Binder design against SsrA-binding protein

The target is SsrA-binding protein from Bacteroidota.

Target sequence: MSILNRKARFRYDFIEYYIAGIQLFGTEVKSIRQNKANIMESFCQMKHGELYSINMYIAEYKFGTNWNHSSRRERKLLLKKKELMKINKKLKNTGLTLIPIELFFNDKGYIKMKIALAKGKKIYDKRESLRKKDFLREVKRSLKFKNRI

Starting minibinder sequence: SISRAEFERKINAILADPDNADLDDVLAVVEYALDKALDDDDAKVELDEYIDIMEGRSDSLPFQLLLYMLKFIVNSDEEAKARAKEVVAEIEAQ

Modelled complex:
């Protein structure tokens, strides 16, 4: 069972990957087990030497407790000190960002997050758009004219 | 291009009976996908989910054309473009 960021590959080129732990409440773990989370609009940010997931959605757990988590709260990511220093340096100087790729359970049943150091893609490649349109036109023409002259 | 409702009807009909996929429906679905996917990441995600469902479901030529065209449109998959050309040529040879 995993929750994928299916948008990320359309928006970014990925450079380097890390596996992070994530600090979660029990209500959040329950919601993730029900597949009620979404990471497609989230990103990672360094704050005071620590790494956080920002805008990650985990649905509130619906069974009648007096307490529940905030669905889009910031959540601390757990990485080795060496990894955090490396990431912080790279984020400072290159126009790179850090993007959640996958939220999953490891072999021991702990929730982990795959994150990627990423560079934004050109969102609107007009040449690529025209190439796709031209190809569809070519295909339709080929199939229309095969029978007669 | 076709409406959202027509797209859903046609693609679900193709998925329900891929060995007998209708070529006109395939071309209509492909045109809808192109119109929606170029600027809309939500549309790309939805179409990519259809691609995953379609893998390995049929060898029929119209179905293979749909699969390869969607892969090219959504993922810029150049090998899928080449495969789509081969499928078109095979359809023409019938």
């Amino acid at each position: 069972m995993s929750i994928l960021n299916r948008k990320a590959r359309f928006r970014y080129d990925f450079i380097e990957y890390y596996i992070a732990g994530i600090q979660l409440f029990g209500t959040e773990v329950k919601s993730i087990r029900q597949n009620k989370a979404n990471i497609m609009e989230s990103f990672c940010q360094m704050k005071h030497g620590e790494l956080y997931s920002i805008n990650m959605y985990i649905a509130e757990y619906k069974f009648g407790t007096n307490w529940n988590h905030s669905s889009r709260r910031e959540r601390k990511l757990l990485l080795k000190k060496k990894e955090l220093m490396k990431i912080n340096k790279k984020l400072k100087n290159t126009g790179l960002t850090l993007i959640p790729i996958e939220l999953f359970f490891n072999d021991k049943g702990y929730i982990k997050m795959k994150i990627a150091l990423a560079k934004g893609k050109k969102i609107y490649d007009k040449r690529e758009s025209l190439r796709k349109k031209d190809f569809l036109r070519e295909v339709k023409r080929s199939l229309k004219f095969k029978n007669r002259i | 291009s076709i409406s959202r409702a027509e797209f859903e009807r046609k693609i679900n009909a193709i998925l329900a009976d891929p060995d007998n996929a209708d070529l006109d429906d395939v071309l209509a679905v492909v045109e809808y996908a192109l119109d929606k996917a170029l600027d809309d990441d939500d549309a790309k995600v939805e179409l990519d989910e259809y691609i995953d469902i379609m893998e390995g479901r049929s060898d029929s030529l119209p179905f293979q054309l749909l699969l390869y065209m969607l892969k090219f449109i959504v993922n810029s998959d150049e090998e899928a473009k080449a495969r789509a050309k081969e499928v078109v040529a095979e359809i023409e040879a019938q």

All structures and binding effects described here are computed predictions, not measurements.

The first mutant carries V45->D, which is predicted to push binding downward. In helix 3 of the binder, V45 rests against the target's R6, K7 and F10, whereas aspartate keeps no steady contact. The binder's D41 and D42 also lose their salt bridges to the target's R11 and K7. Despite the positive charges nearby, this spot seems to need a nonpolar side chain.

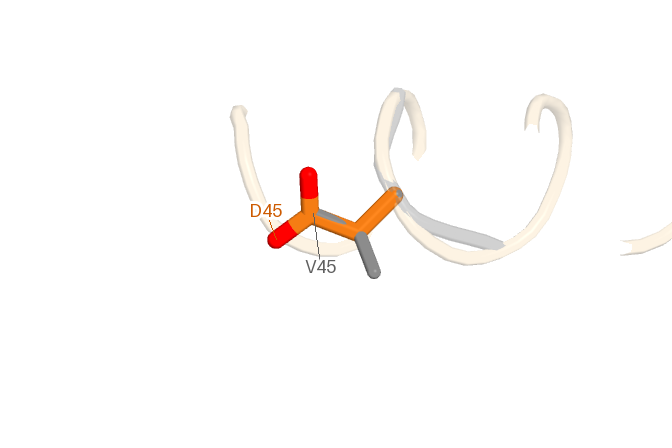
V45->D, with the old binder overlaid on the new pose and no target residue near enough to draw; close-ups show old side chains gray, new ones orange and target residues blue. The close-ups each come from a single predicted structure, whose polar contacts are dashed; the text counts only contacts that most of the models share.

With E31->M and E78->K, predicted binding comes out about equal to the running best, still the starting design. In helix 2, M31 keeps glutamate's contact with the target's L136 but gives up the salt bridge to K140. In helix 5, K78 removes a negative charge near the target's E128 and makes no steady contact. The effects may be small or may cancel.

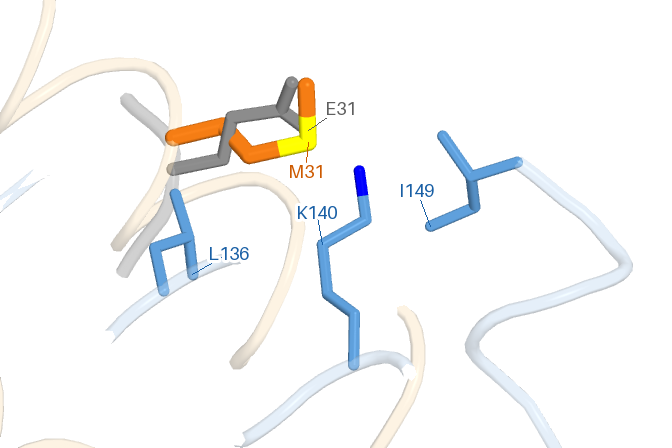
E31->M with target residues L136, K140 and I149.

Introduced into the running best, K44->M and K85->M produce no net change in predicted binding. Position 44 still lies against the target's F10, and position 85 against F135. Lysine's hydrocarbon stem probably already supplies what methionine offers these rings.

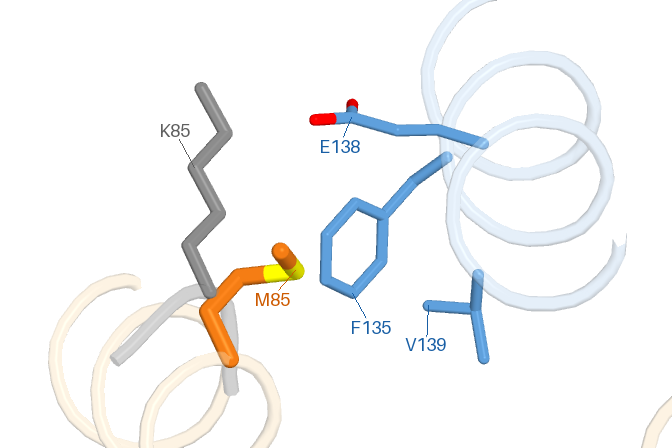
K85->M with target residues F135, E138 and V139.

The pair E49->K and N75->Y likely favors complex formation in the model, and becomes the running best. K49 leans on the target's R6 just as glutamate does. In helix 4, N75's hydrogen bond to the target's R9 gives way to a tyrosine lying against both R9 and F10. That broader contact is a plausible source of the gain, but neither mutation is tested alone.

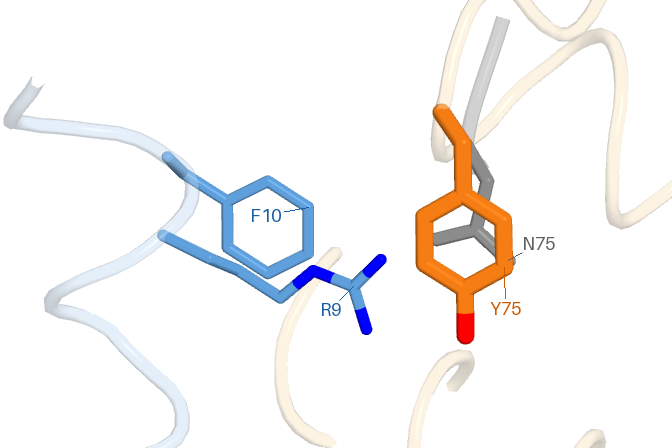
N75->Y with target residues R9 and F10.

Summary for D41->L: a predicted improvement, and it is carried forward. This helix 3 aspartate forms a salt bridge with the target's R11, while leucine nestles against K7, F10 and R11. The binder's L38 and D39 also gain contact with the target's Y124, and D48 with F10. Covering the aromatic ring and the stems of the basic residues appears to be worth more here than the charge pair.

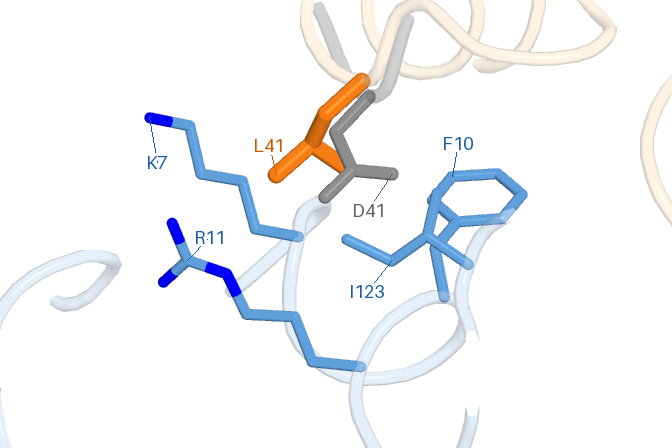
D41->L with target residues K7, F10, R11 and I123.

Basically, D48->E with E92->R pushes predicted binding sharply downward. In helix 3, E48 retains the salt bridges to the target's R6 and R9 but loses aspartate's contact with F10. In helix 5, where E92 only grazes the target, arginine touches the target's S142 and hydrogen-bonds to its backbone. The longer acid may fit poorly, though the contacts hardly explain so large a drop and either mutation could contribute.

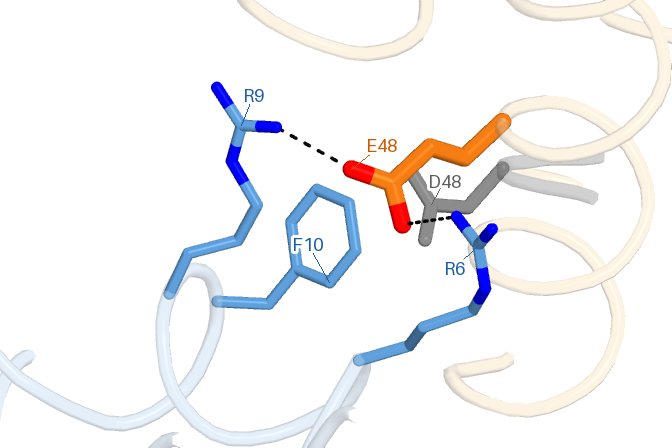
D48->E with target residues R6, R9 and F10.

With E92->L, modelled binding comes out about level with the running best. Leucine reaches the target's S142, L143 and K146, but the binder's V88 loses contact with L143. The new packing may simply replace the old.

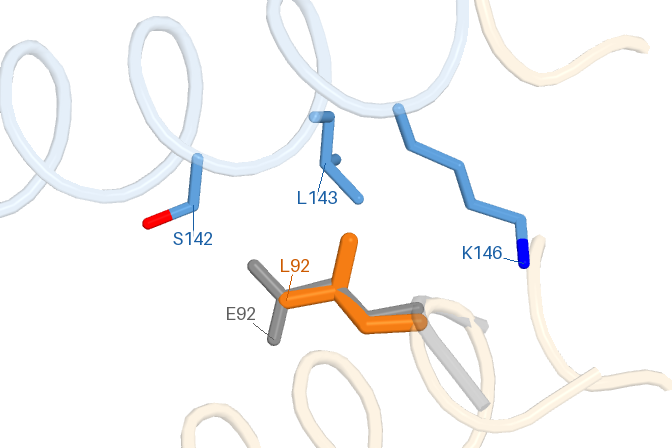
E92->L with target residues S142, L143 and K146.

Introduced into the running best, K81->E and Q94->F leave predicted binding essentially unchanged. E81 stays against the target's F135 and turns a like-charge encounter with R131 into a salt bridge. However, the binder's E78 loses its own bridge to R131, so the pairing may merely have moved. At the binder's C terminus, F94 keeps the backbone hydrogen bond to the target's K146.

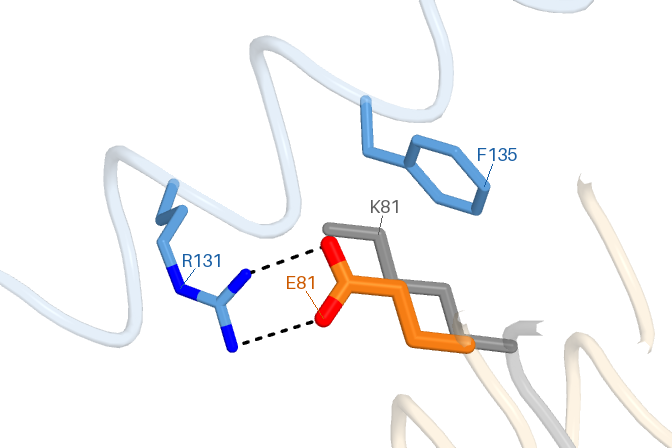
K81->E with target residues R131 and F135.

The combination of L23->Q and D48->R likely disfavors complex formation, and by a large predicted margin. Q23 still touches the target's L143, but the pose shifts. R48 leaves the target's R6, R9 and F10 for F43 and T97, and the binder's L41 comes away from K7 and F10. A positive charge facing two arginines is a plausible cause, although the helix 2 mutation may add to the loss.

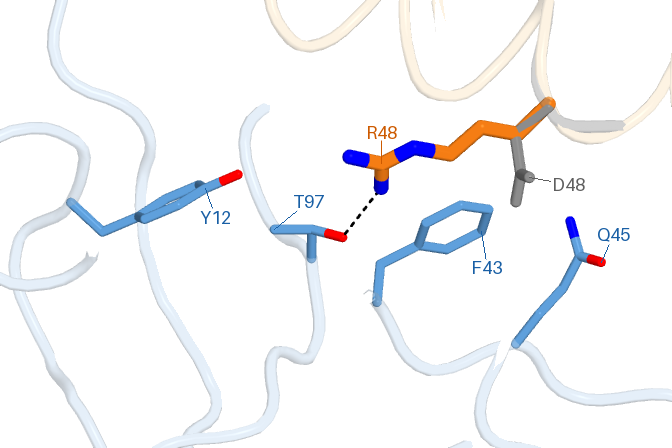
D48->R with target residues Y12, F43, Q45 and T97, the old binder overlaid on the new pose.

Summary for D48->A: a predicted setback. Alanine forms no salt bridge to the target's R6 or R9 and only brushes F10. This single mutation shows that the aspartate contributes, probably through both its charge and its fit beside the ring.

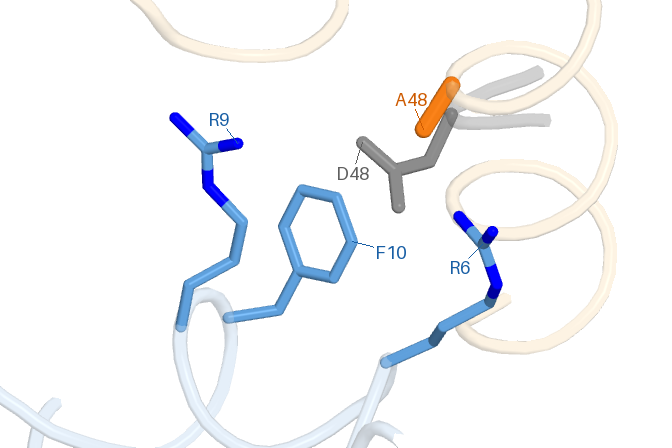
D48->A with target residues R6, R9 and F10.

Basically, D24->E together with D48->A drives predicted binding steeply downward. A48 again lacks the salt bridges, and position 24 in helix 2 goes from skimming the target's N147 to no steady contact. The binder's Q94 also loses its backbone hydrogen bond to the target's K146. The drop exceeds that for D48->A alone, suggesting an added cost from E24 that its own contacts do little to explain.

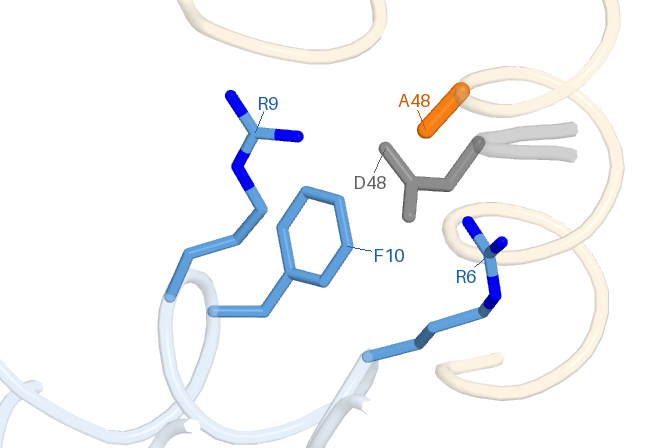
D48->A, in the double mutant, with target residues R6, R9 and F10.

With E92->A, binding is expected to be about equal to the running best. Glutamate barely reaches the target's S142 and K146, and alanine only grazes K146. Since leucine is also neutral, this position seems to contribute little, though arginine's effect here remains unresolved.

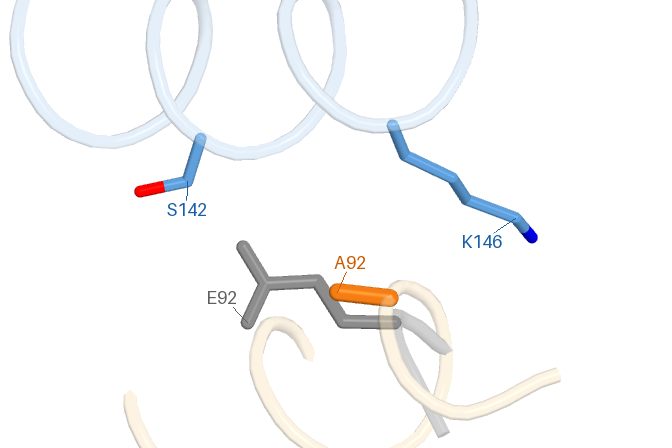
E92->A with target residues S142 and K146.

Introduced into the running best, S76->Y and E78->K produce a predicted gain in binding, and both are kept. In the loop after helix 4, serine offers a hydrogen bond to the target's K132. Tyrosine instead spreads across E128, R131 and K132 and hydrogen-bonds to R131. K78 has no steady contact, shedding both the like-charge encounter with the target's E128 and the salt bridge to R131. The earlier mutant with E78->K was neutral, which points toward the tyrosine, but that mutant had a different background and partner mutation.

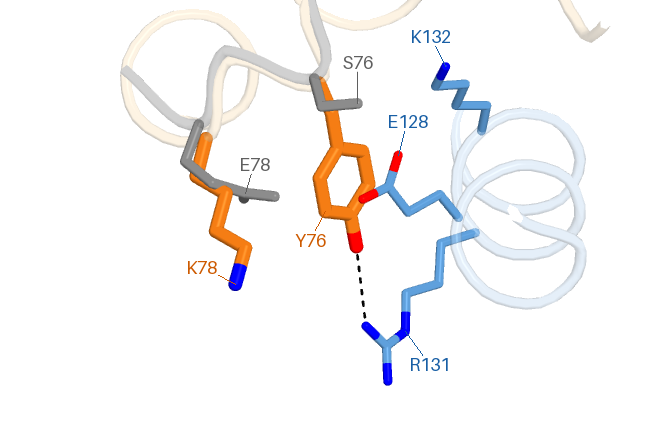
S76->Y and E78->K with target residues E128, R131 and K132.

Together, Y75->I and K81->V likely disfavor complex formation, with a large predicted loss. I75 still touches the target's R9 and F10, and V81 still touches F135. Nearby, however, the binder's L41 loses contact with the target's R11, and D48 with F10. These shorter, branched side chains may cover their partners less well, but their effects cannot be separated.

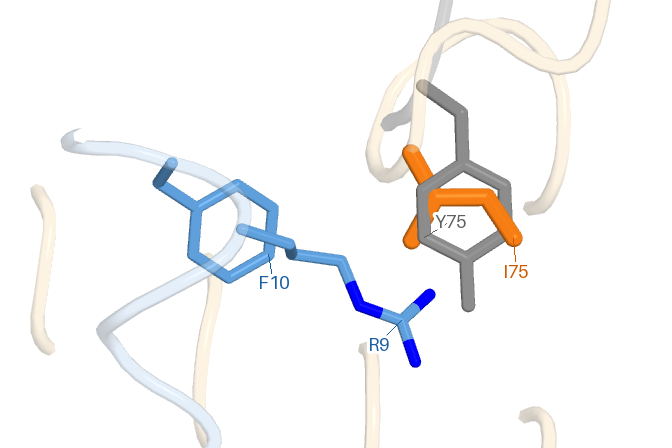
Y75->I with target residues R9 and F10.

Summary for D48->E with Y76->W: a major predicted setback. E48 once more keeps its salt bridges while losing the target's F10. W76 covers the target's E128, R131 and K132 but, lacking tyrosine's hydroxyl, drops the hydrogen bond to R131. Both mutants containing E48 fare much worse, which casts suspicion on the longer acid without isolating it.

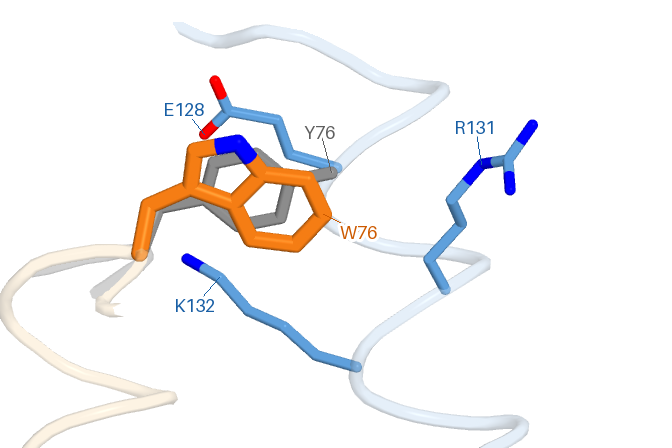
Y76->W with target residues E128, R131 and K132.

Basically, V88->L moves predicted binding neither up nor down. The larger helix 5 residue adds the target's S142 to its contacts with V139 and L143, while the binder's I91 loses L143. As with E92->L, extra bulk seems only to redistribute the packing.

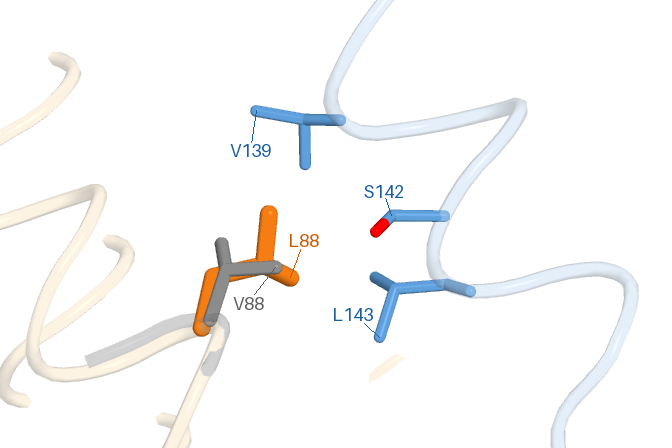
V88->L with target residues V139, S142 and L143.

With D52->A and I91->V, predicted binding comes out weaker than for the running best. A52 in helix 3 loses the salt bridge to the target's R6 and has no steady contact. V91 in helix 5 stays against the target's L143, but the backbone hydrogen bond to K146 disappears. Either loss could account for the decline.

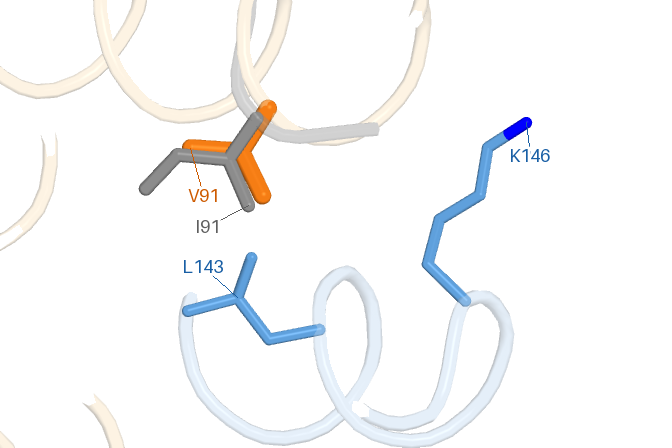
I91->V with target residues L143 and K146.

The best design overall carries D41->L, E49->K, N75->Y, S76->Y and E78->K. It is predicted to bind far better than the starting design, and its modelled interface is confident.

Final sequence: SISRAEFERKINAILADPDNADLDDVLAVVEYALDKALDDLDAKVELDKYIDIMEGRSDSLPFQLLLYMLKFIVYYDKEAKARAKEVVAEIEAQ

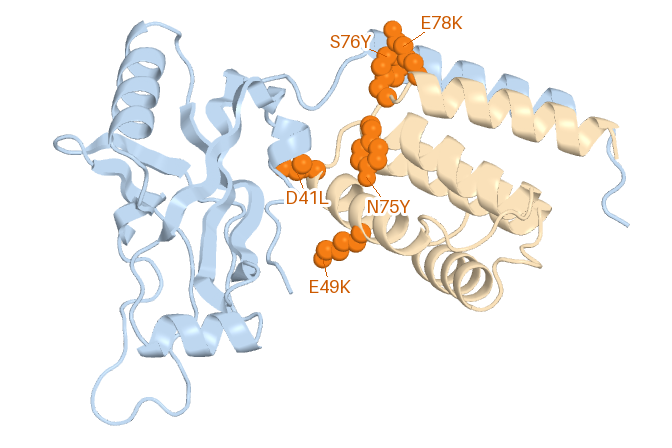
The final complex, with the target pale blue, the binder pale orange and the side chains that differ from the start as orange spheres.

The predictions favor a binder that covers two regions of this target. The first is the basic N-terminal patch of R6, K7, R9, F10 and R11. Here they favor nonpolar side chains at binder positions 41 and 45, leucine and valine respectively, and aspartate at 48 to pair with the arginines while touching F10. Tyrosine at 75 and aspartate at 52 also look worth keeping, though that evidence comes from paired mutations.

The second region is the target helix running from E128 to L143. The binder's L23, L27, V30, L34, M69, F72, V88 and I91 provide hydrophobic cover, chiefly for the target's F135, L136, V139 and L143, although most of them are untested. At the polar end of this helix, the predictions favor tyrosine at binder position 76, introduced alongside lysine at 78, where it can both pack against and hydrogen-bond to the target's R131.

The predictions argue against adding acids simply because the target is basic, since aspartate is the poorer choice at both binder positions 41 and 45. They also argue against replacing the binder's D48, as every mutant that shortens it, lengthens it or reverses its charge fares worse. Methionine at binder positions 44 and 85, or leucine at 88 or 92, brings no predicted benefit.